Designing a minibinder against a NIPSNAP domain protein

The target is a NIPSNAP domain-containing protein from Bacteroidota. Its binding site consists of two loops, the start of a helix and parts of the neighboring strands.

Target sequence: MFIERNVFYLKFGASRAAIQLWKDYLSAAHEFDDQIQARLLTDLSGTGYVLVLELTYPTYAELEPSRCRLTQLPSWREFYQKFIPLCERSERTLYKTEVAY

Starting binder, 79 residues: SVLAELRARAAKAKTAAGQFVARMLVNQYRSGRAFPPGKRPKTVDELFDFGLIYLEDLFDADDPEFLELKAGLDELRAQ

The predicted pose of the binder on its target:
């Protein structure tokens, strides 16, 4: 099991708008493909204005960009064009899950 | 300094929410990311103002968890 963690460093005051955009998109994406496993997090005691999207993949092969489930909807581009101006920068890291309880 | 004043108030905090908010504000102050460009807090009161803006941006106003954290922030401010 593998996790893709996307850390978005948001502009000042942008958390509510960014959260709502992601909630709406993730809801639509999950209705289309119920195998999407996503977790959306905000930092409570971090730097402030951090949004984390974690995607869970059962197999390594699903980490290939051409197989990305999250971006398969036609509405992805419109959503992302609204979201990206709220960000200062982002980081993407891939993790192997060693244990989960 | 702002951070020293915040930590002095945190040492006197009586609620878990007050102690948590103090840690939140230390992290935000040290990172500098929770403020408008060029607007790093110069006083502890300004730091509390920005902290409240963050909580209001993160939570709905009637959220019980927001109300608890805001009470913690208010505890720190009252000192």
């Amino acid at each position: 099991m593998f996790i893709e963690r996307n850390v978005f460093y948001l502009k000042f005051g942008a958390s509510r708008a960014a959260i709502q955009l992601w909630k709406d998109y993730l809801s639509a994406a999950h209705e289309f493909d119920d195998q999407i496993q996503a977790r959306l997090l905000t930092d409570l005691s971090g730097t402030g204005y951090v949004l984390v999207l974690e995607l869970t993949y059962p197999t390594y092969a699903e980490l290939e960009p051409s197989r990305c489930r999250l971006t398969q909807l036609p509405s992805w581009r419109e959503f992302y064009q609204k979201f990206i101006p709220l960000c200062e920068r982002s980081e993407r890291t891939l993790y192997k899950t060693e244990v989960a309880y | 300094s702002v951070l020293a004043e915040l930590r002095a108030r945190a040492a006197k905090a009586k609620t878990a929410a007050g102690q948590f908010v103090a840690r939140m504000l230390v992290n935000q102050y040290r990172s500098g990311r929770a403020f408008p460009p060029g607007k790093r807090p110069k006083t502890v009161d300004e730091l509390f103002d920005f902290g409240l803006i963050y909580l209001e941006d993160l939570f709905d106003a009637d959220d019980p968890e927001f109300l608890e954290l805001k009470a913690g922030l208010d505890e720190l401010r009252a000192q």

Every structure and binding outcome here is a computational prediction, computed by a model rather than measured. Each candidate is made from, and compared with, the best design so far, called the template. Swaps always refer to binder residues.

Problem: What does Phe50→His do in the binder's third helix?

Solution: The candidate ranks far worse. Phe50 packs against target Phe12, whereas with histidine the binder has no reliable pose. A smaller, more polar ring is probably a poor partner for that hydrophobic side chain.

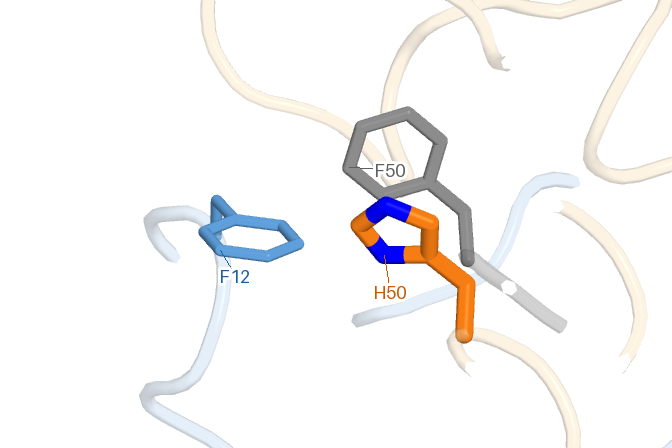
Phe50→His beside target Phe12, with the old side chain in gray, the new one in orange and target residues in blue. In every panel, a dashed line is a polar contact in that particular model; the text follows the consensus of the predictions, so the two can differ.

Problem: How does Ser31→Ala, in the second helix, fare?

Solution: It ranks better and becomes the template. Serine touches target Thr47 and hydrogen-bonds to its backbone; alanine keeps only the packing. The bond appears dispensable, and alanine's preference for helices may help.

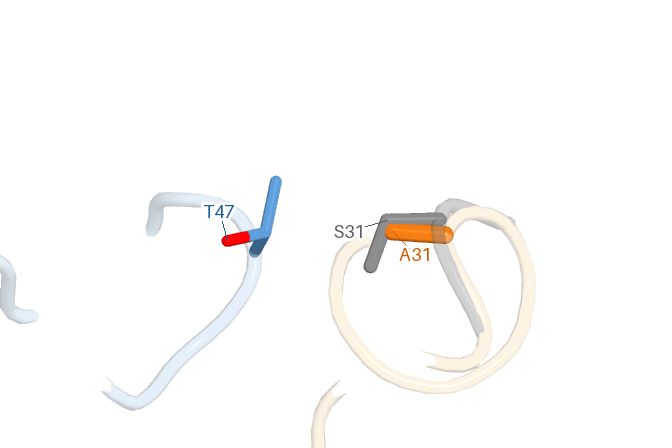
Ser31→Ala next to target Thr47.

Problem: What follows from Val26→Glu/Tyr54→Lys, in the second and third helices?

Solution: The pair is computed to be highly unfavorable, and no dependable pose emerges. Val26 has no lasting target contact, but Tyr54 hydrogen-bonds to the side chain and backbone of target Asp43 and lies against Gly48 and Tyr49. Losing that ring is the likelier cause, although Glu26 could also disturb the binder.

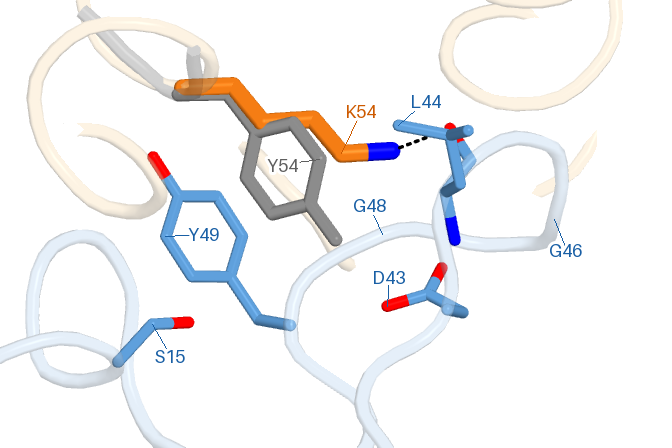
Tyr54→Lys among target Ser15, Asp43, Leu44, Gly46, Gly48 and Tyr49.

Problem: How does the third helix respond to Tyr54→Leu/Asp57→Gln?

Solution: This candidate is expected to be a weaker binder. Leu54 still touches target Tyr49, but gives up Gly48 and both bonds to Asp43. Gln57 keeps aspartate's bonds to the backbone of target Ser15 and Arg16, but loses the one to the serine side chain and other contacts with Arg16. Binder Asn27 and Gln28 also lose packing. Either swap could be responsible.

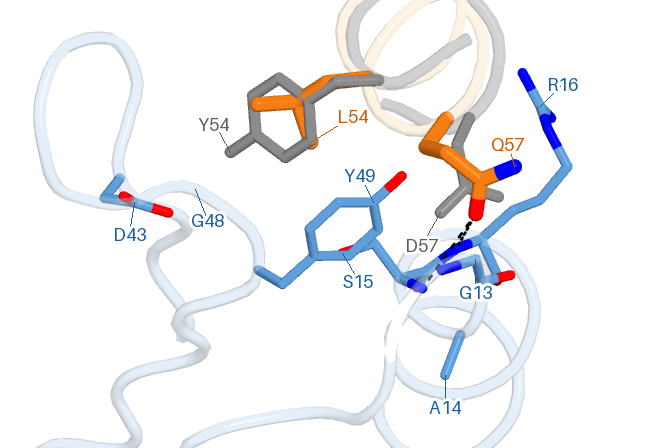
Tyr54→Leu/Asp57→Gln with target Gly13, Ser15, Arg16, Asp43, Gly48 and Tyr49.

Problem: What is the effect of Phe50→Tyr?

Solution: The candidate ranks about the same, and the template stays. Tyrosine meets target Phe12 as phenylalanine does. Alongside the histidine result, this suggests that a six-membered aromatic ring matters here, while an added hydroxyl makes little difference.

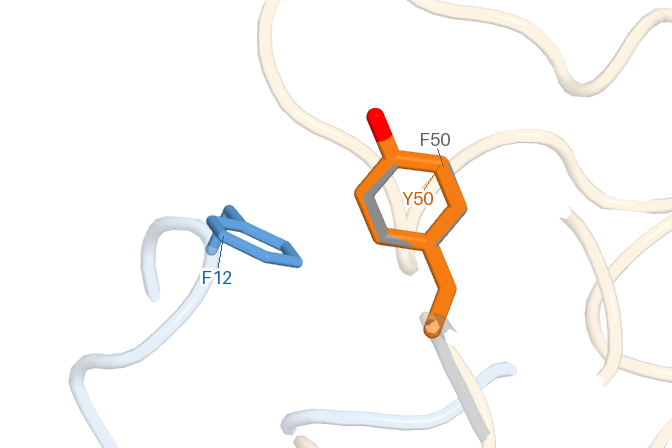
Phe50→Tyr beside target Phe12.

Problem: Where does Ile53→Phe/Tyr54→Arg, at adjacent positions in the third helix, leave the design?

Solution: It ranks far worse, with no trustworthy pose. In the template, Ile53 only grazes target Phe12 and Tyr49, while Tyr54 bonds to Asp43. Arginine could in principle pair with that aspartate, but may not reproduce the ring's fit. Phe53 might also crowd the site, so the cause remains uncertain.

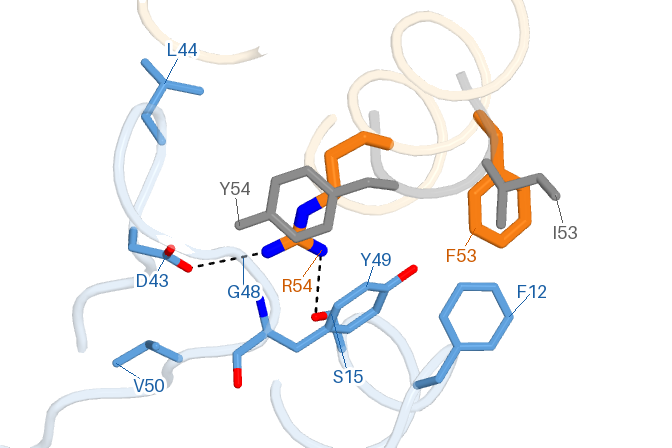
Ile53→Phe/Tyr54→Arg near target Phe12, Asp43, Gly48 and Tyr49.

Problem: What happens with Phe59→Met, in the loop after the third helix?

Solution: A stronger binder is expected, and Met59 enters the template. The backbone hydrogen bond to target Arg16 remains, while the packing on Leu44 disappears. A lost contact does not explain a gain, but a slimmer, flexible side chain may let its neighbors settle more easily.

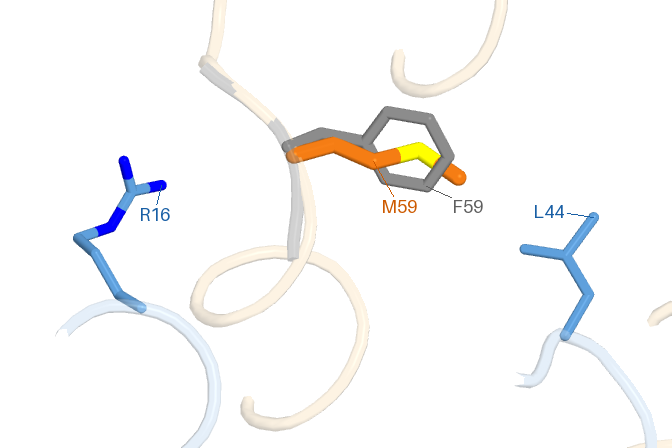
Phe59→Met with target Arg16 and Leu44.

Problem: How does Arg33→Glu, in the loop after the second helix, compare?

Solution: The swap is computed to be strongly unfavorable. Arg33 packs on target Tyr9 and Thr47, hydrogen-bonds to Thr47 and to the backbone of Leu10, Gly48 and Tyr49, and forms a salt bridge with Glu88. Glutamate replaces all this with a salt bridge to target Arg89. Shorter and negatively charged, it cannot donate hydrogen bonds as arginine does, which probably accounts for the drop.

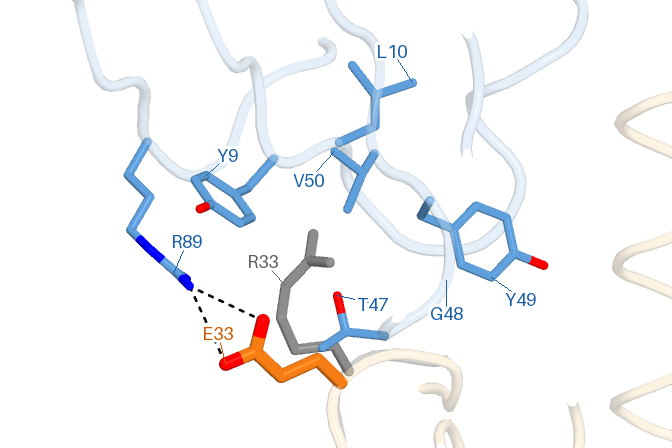
Arg33→Glu among target Tyr9, Leu10, Thr47, Gly48, Tyr49 and Arg89.

Problem: What comes of Asp57→Phe?

Solution: The design ranks far worse. Asp57 bonds to target Ser15 and Arg16 at the start of a helix, where exposed backbone NH groups suit a small, negatively charged acceptor. Phenylalanine keeps only the packing on Gly13, and binder Ile53 loses touch with target Phe12. Hydrophobic bulk seems a poor substitute for those bonds.

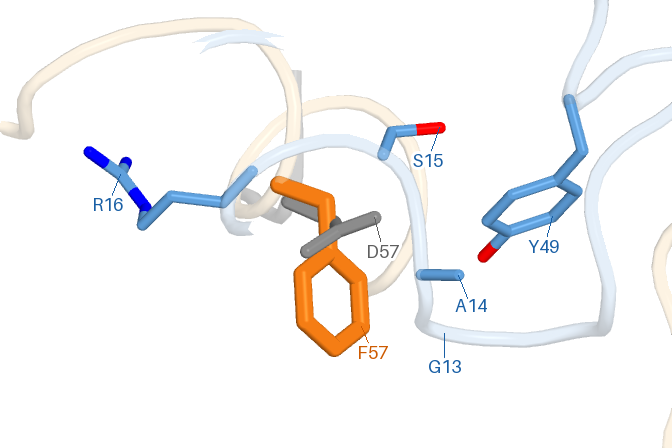
Asp57→Phe facing target Gly13, Ala14, Ser15, Arg16 and Tyr49.

Problem: How does Met59→Trp perform?

Solution: It ranks worse. Tryptophan retains the backbone bond to target Arg16 and restores the contact with Leu44. However, binder Phe20 and Met24 come away from target Ser45, and binder Asp57 from target Gly13. Both aromatic residues tried here trail methionine, suggesting that a bulky ring costs more nearby than it gains on Leu44.

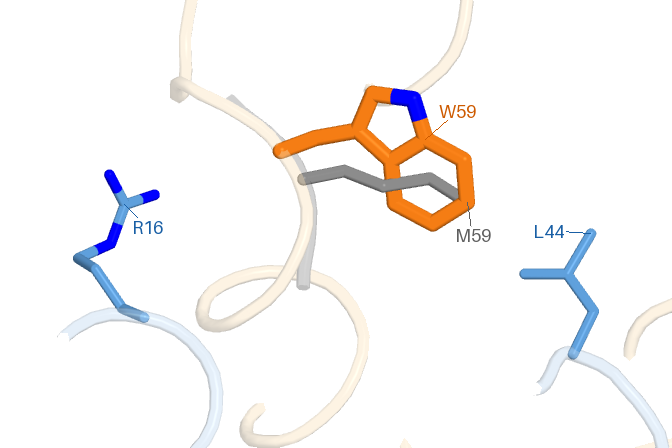
Met59→Trp with target Arg16 and Leu44.

Problem: What does Glu65→Val do in the fourth helix?

Solution: The swap is computed to be favorable and is carried forward. Neither residue has a persistent contact with the target, so the contacts offer no explanation. Removing a negative charge from an acidic stretch of the binder may help indirectly.

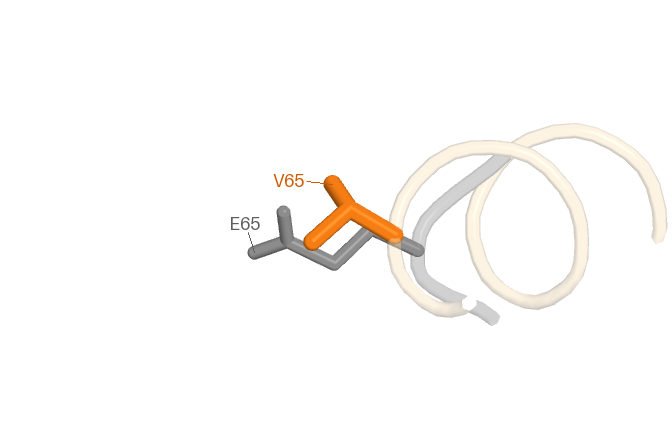
Glu65→Val, with no target residue close enough to be drawn.

Problem: What is the result of Phe20→Ile/Asp63→Ser, in the second helix and the loop before the fourth?

Solution: The pair ranks better, and the template takes both. Phe20 packs on target Leu44 and Ser45, which Ile20 merely brushes. Binder Arg23 now reaches Ser45, and binder Met24 reaches Leu44, perhaps because the smaller residue leaves them room. Position 63 has no stable target contact either way, but the gain cannot be assigned to one swap.

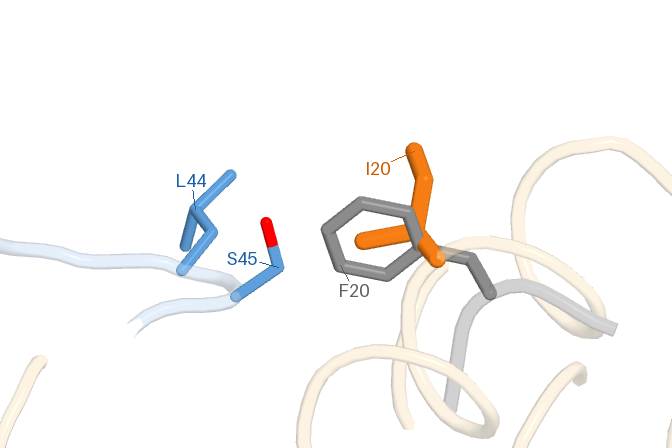
Phe20→Ile beside target Leu44 and Ser45.

Problem: How does Ala34→Asp/Glu56→Leu, in the loop after the second helix and in the third helix, turn out?

Solution: The candidate is expected to be a much weaker binder. Asp34 loses alanine's packing on target Tyr49, and neighboring binder Arg33 loses its bonds to target Thr47 and Tyr49. Leu56 preserves the backbone bond to target Arg16. New bonds from binder Tyr54 and Asp57 to the target backbone do not compensate. The losses cluster near position 34, though Leu56 may contribute.

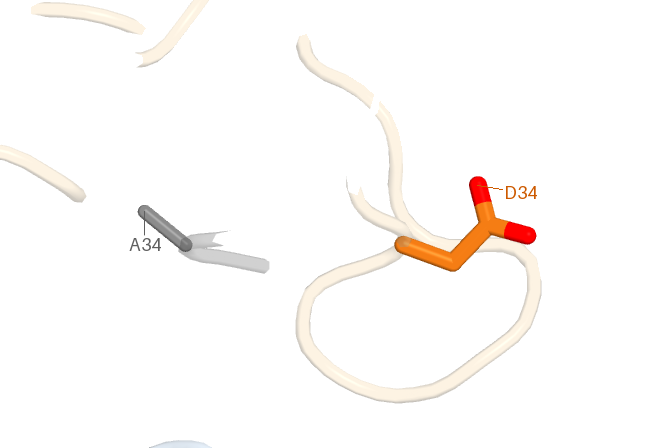
Ala34→Asp, with the old binder laid onto the new pose and no target residue close enough to be drawn.

Problem: What about Ala34→Val alone?

Solution: It ranks far worse. Valine keeps the contact with target Tyr49 and adds one with Gly48, so lost contacts are not the explanation. With both larger residues appearing in poorer candidates, this loop position probably has little spare room or needs a backbone shape that suits alanine.

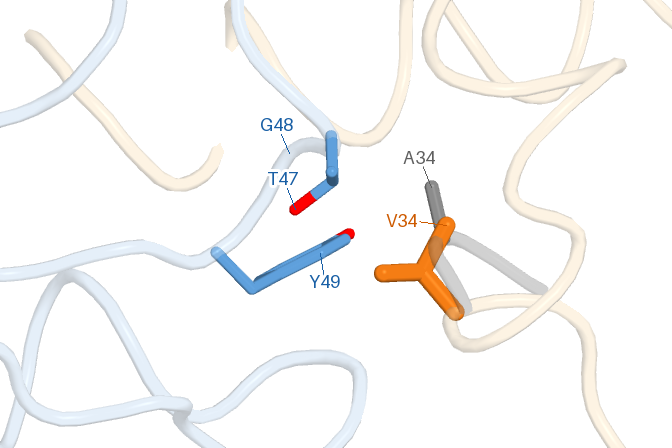
Ala34→Val against target Thr47, Gly48 and Tyr49.

Problem: How does Pro36→Ile, further along that loop, affect the design?

Solution: The computed effect is very unfavorable. Both residues pack on target Phe12, and binder Asn27 even gains a contact with target Gly46. The contacts do not account for the result; proline's rigid ring may hold the loop carrying binder Arg33 in shape.

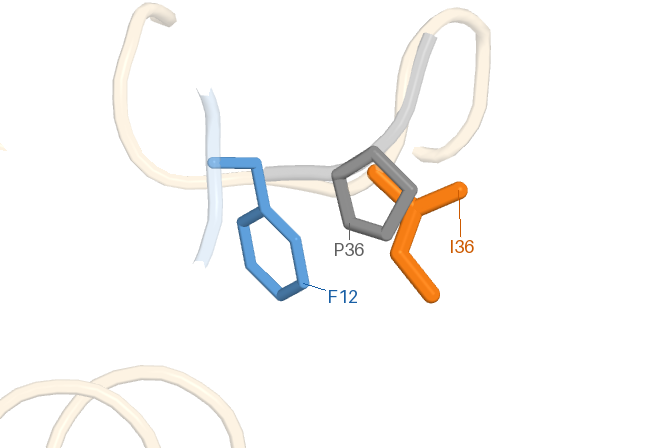
Pro36→Ile beside target Phe12.

Problem: What does Gln28→Leu bring to the second helix?

Solution: The candidate ranks far worse. Gln28 rests on target Gly48, whereas leucine makes only glancing contact with Gly46, Thr47 and Gly48. This stretch offers mostly polar backbone, which plausibly suits a slender amide better than a branched hydrocarbon.

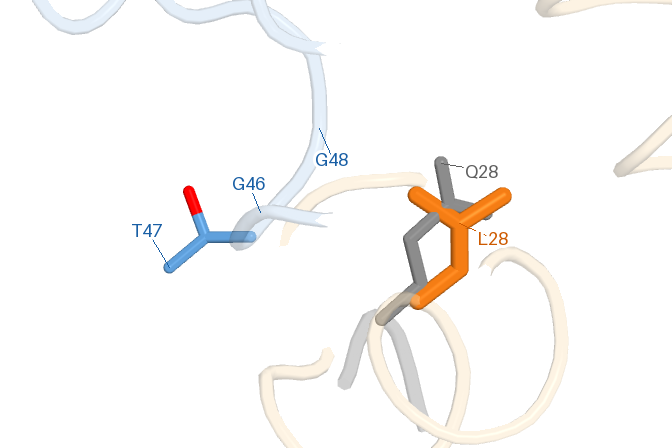
Gln28→Leu near target Gly46, Thr47 and Gly48.

The best design overall carries Phe20→Ile/Ser31→Ala/Phe59→Met/Asp63→Ser/Glu65→Val. It ranks far better than the starting binder, and its interface is predicted with confidence.

Final sequence: SVLAELRARAAKAKTAAGQIVARMLVNQYRAGRAFPPGKRPKTVDELFDFGLIYLEDLMDADSPVFLELKAGLDELRAQ

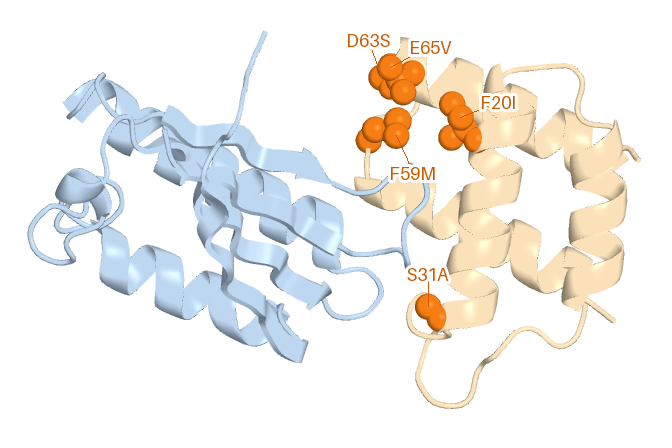
The whole final complex, with the target in pale blue, the binder in pale orange and the side chains that differ from the start as orange spheres.

For this target, the predictions favor three polar anchors on the binder. Arg33 bonds to the backbone of target Leu10, Gly48 and Tyr49 and pairs with Glu88. Asp57 accepts hydrogen bonds from target Ser15 and Arg16. Tyr54 bonds to target Asp43 while covering Gly48 and Tyr49, although it is only ever replaced together with another residue. Around target Phe12, the predictions favor phenylalanine or tyrosine at binder position 50 and proline at 36.

Along the target loop from Leu44 to Tyr49, the preferred binder side chains are small or flexible: alanine at 31 and 34, glutamine at 28 and methionine at 59, with isoleucine at 20 supported only as part of a pair. The predictions argue against reversing the charge at 33, putting histidine at 50 or a positive charge at 54, adding bulk at 34, 57 or 59, and placing branched hydrophobic residues at 28 or 36. An extra contact alone is no sign of a better design.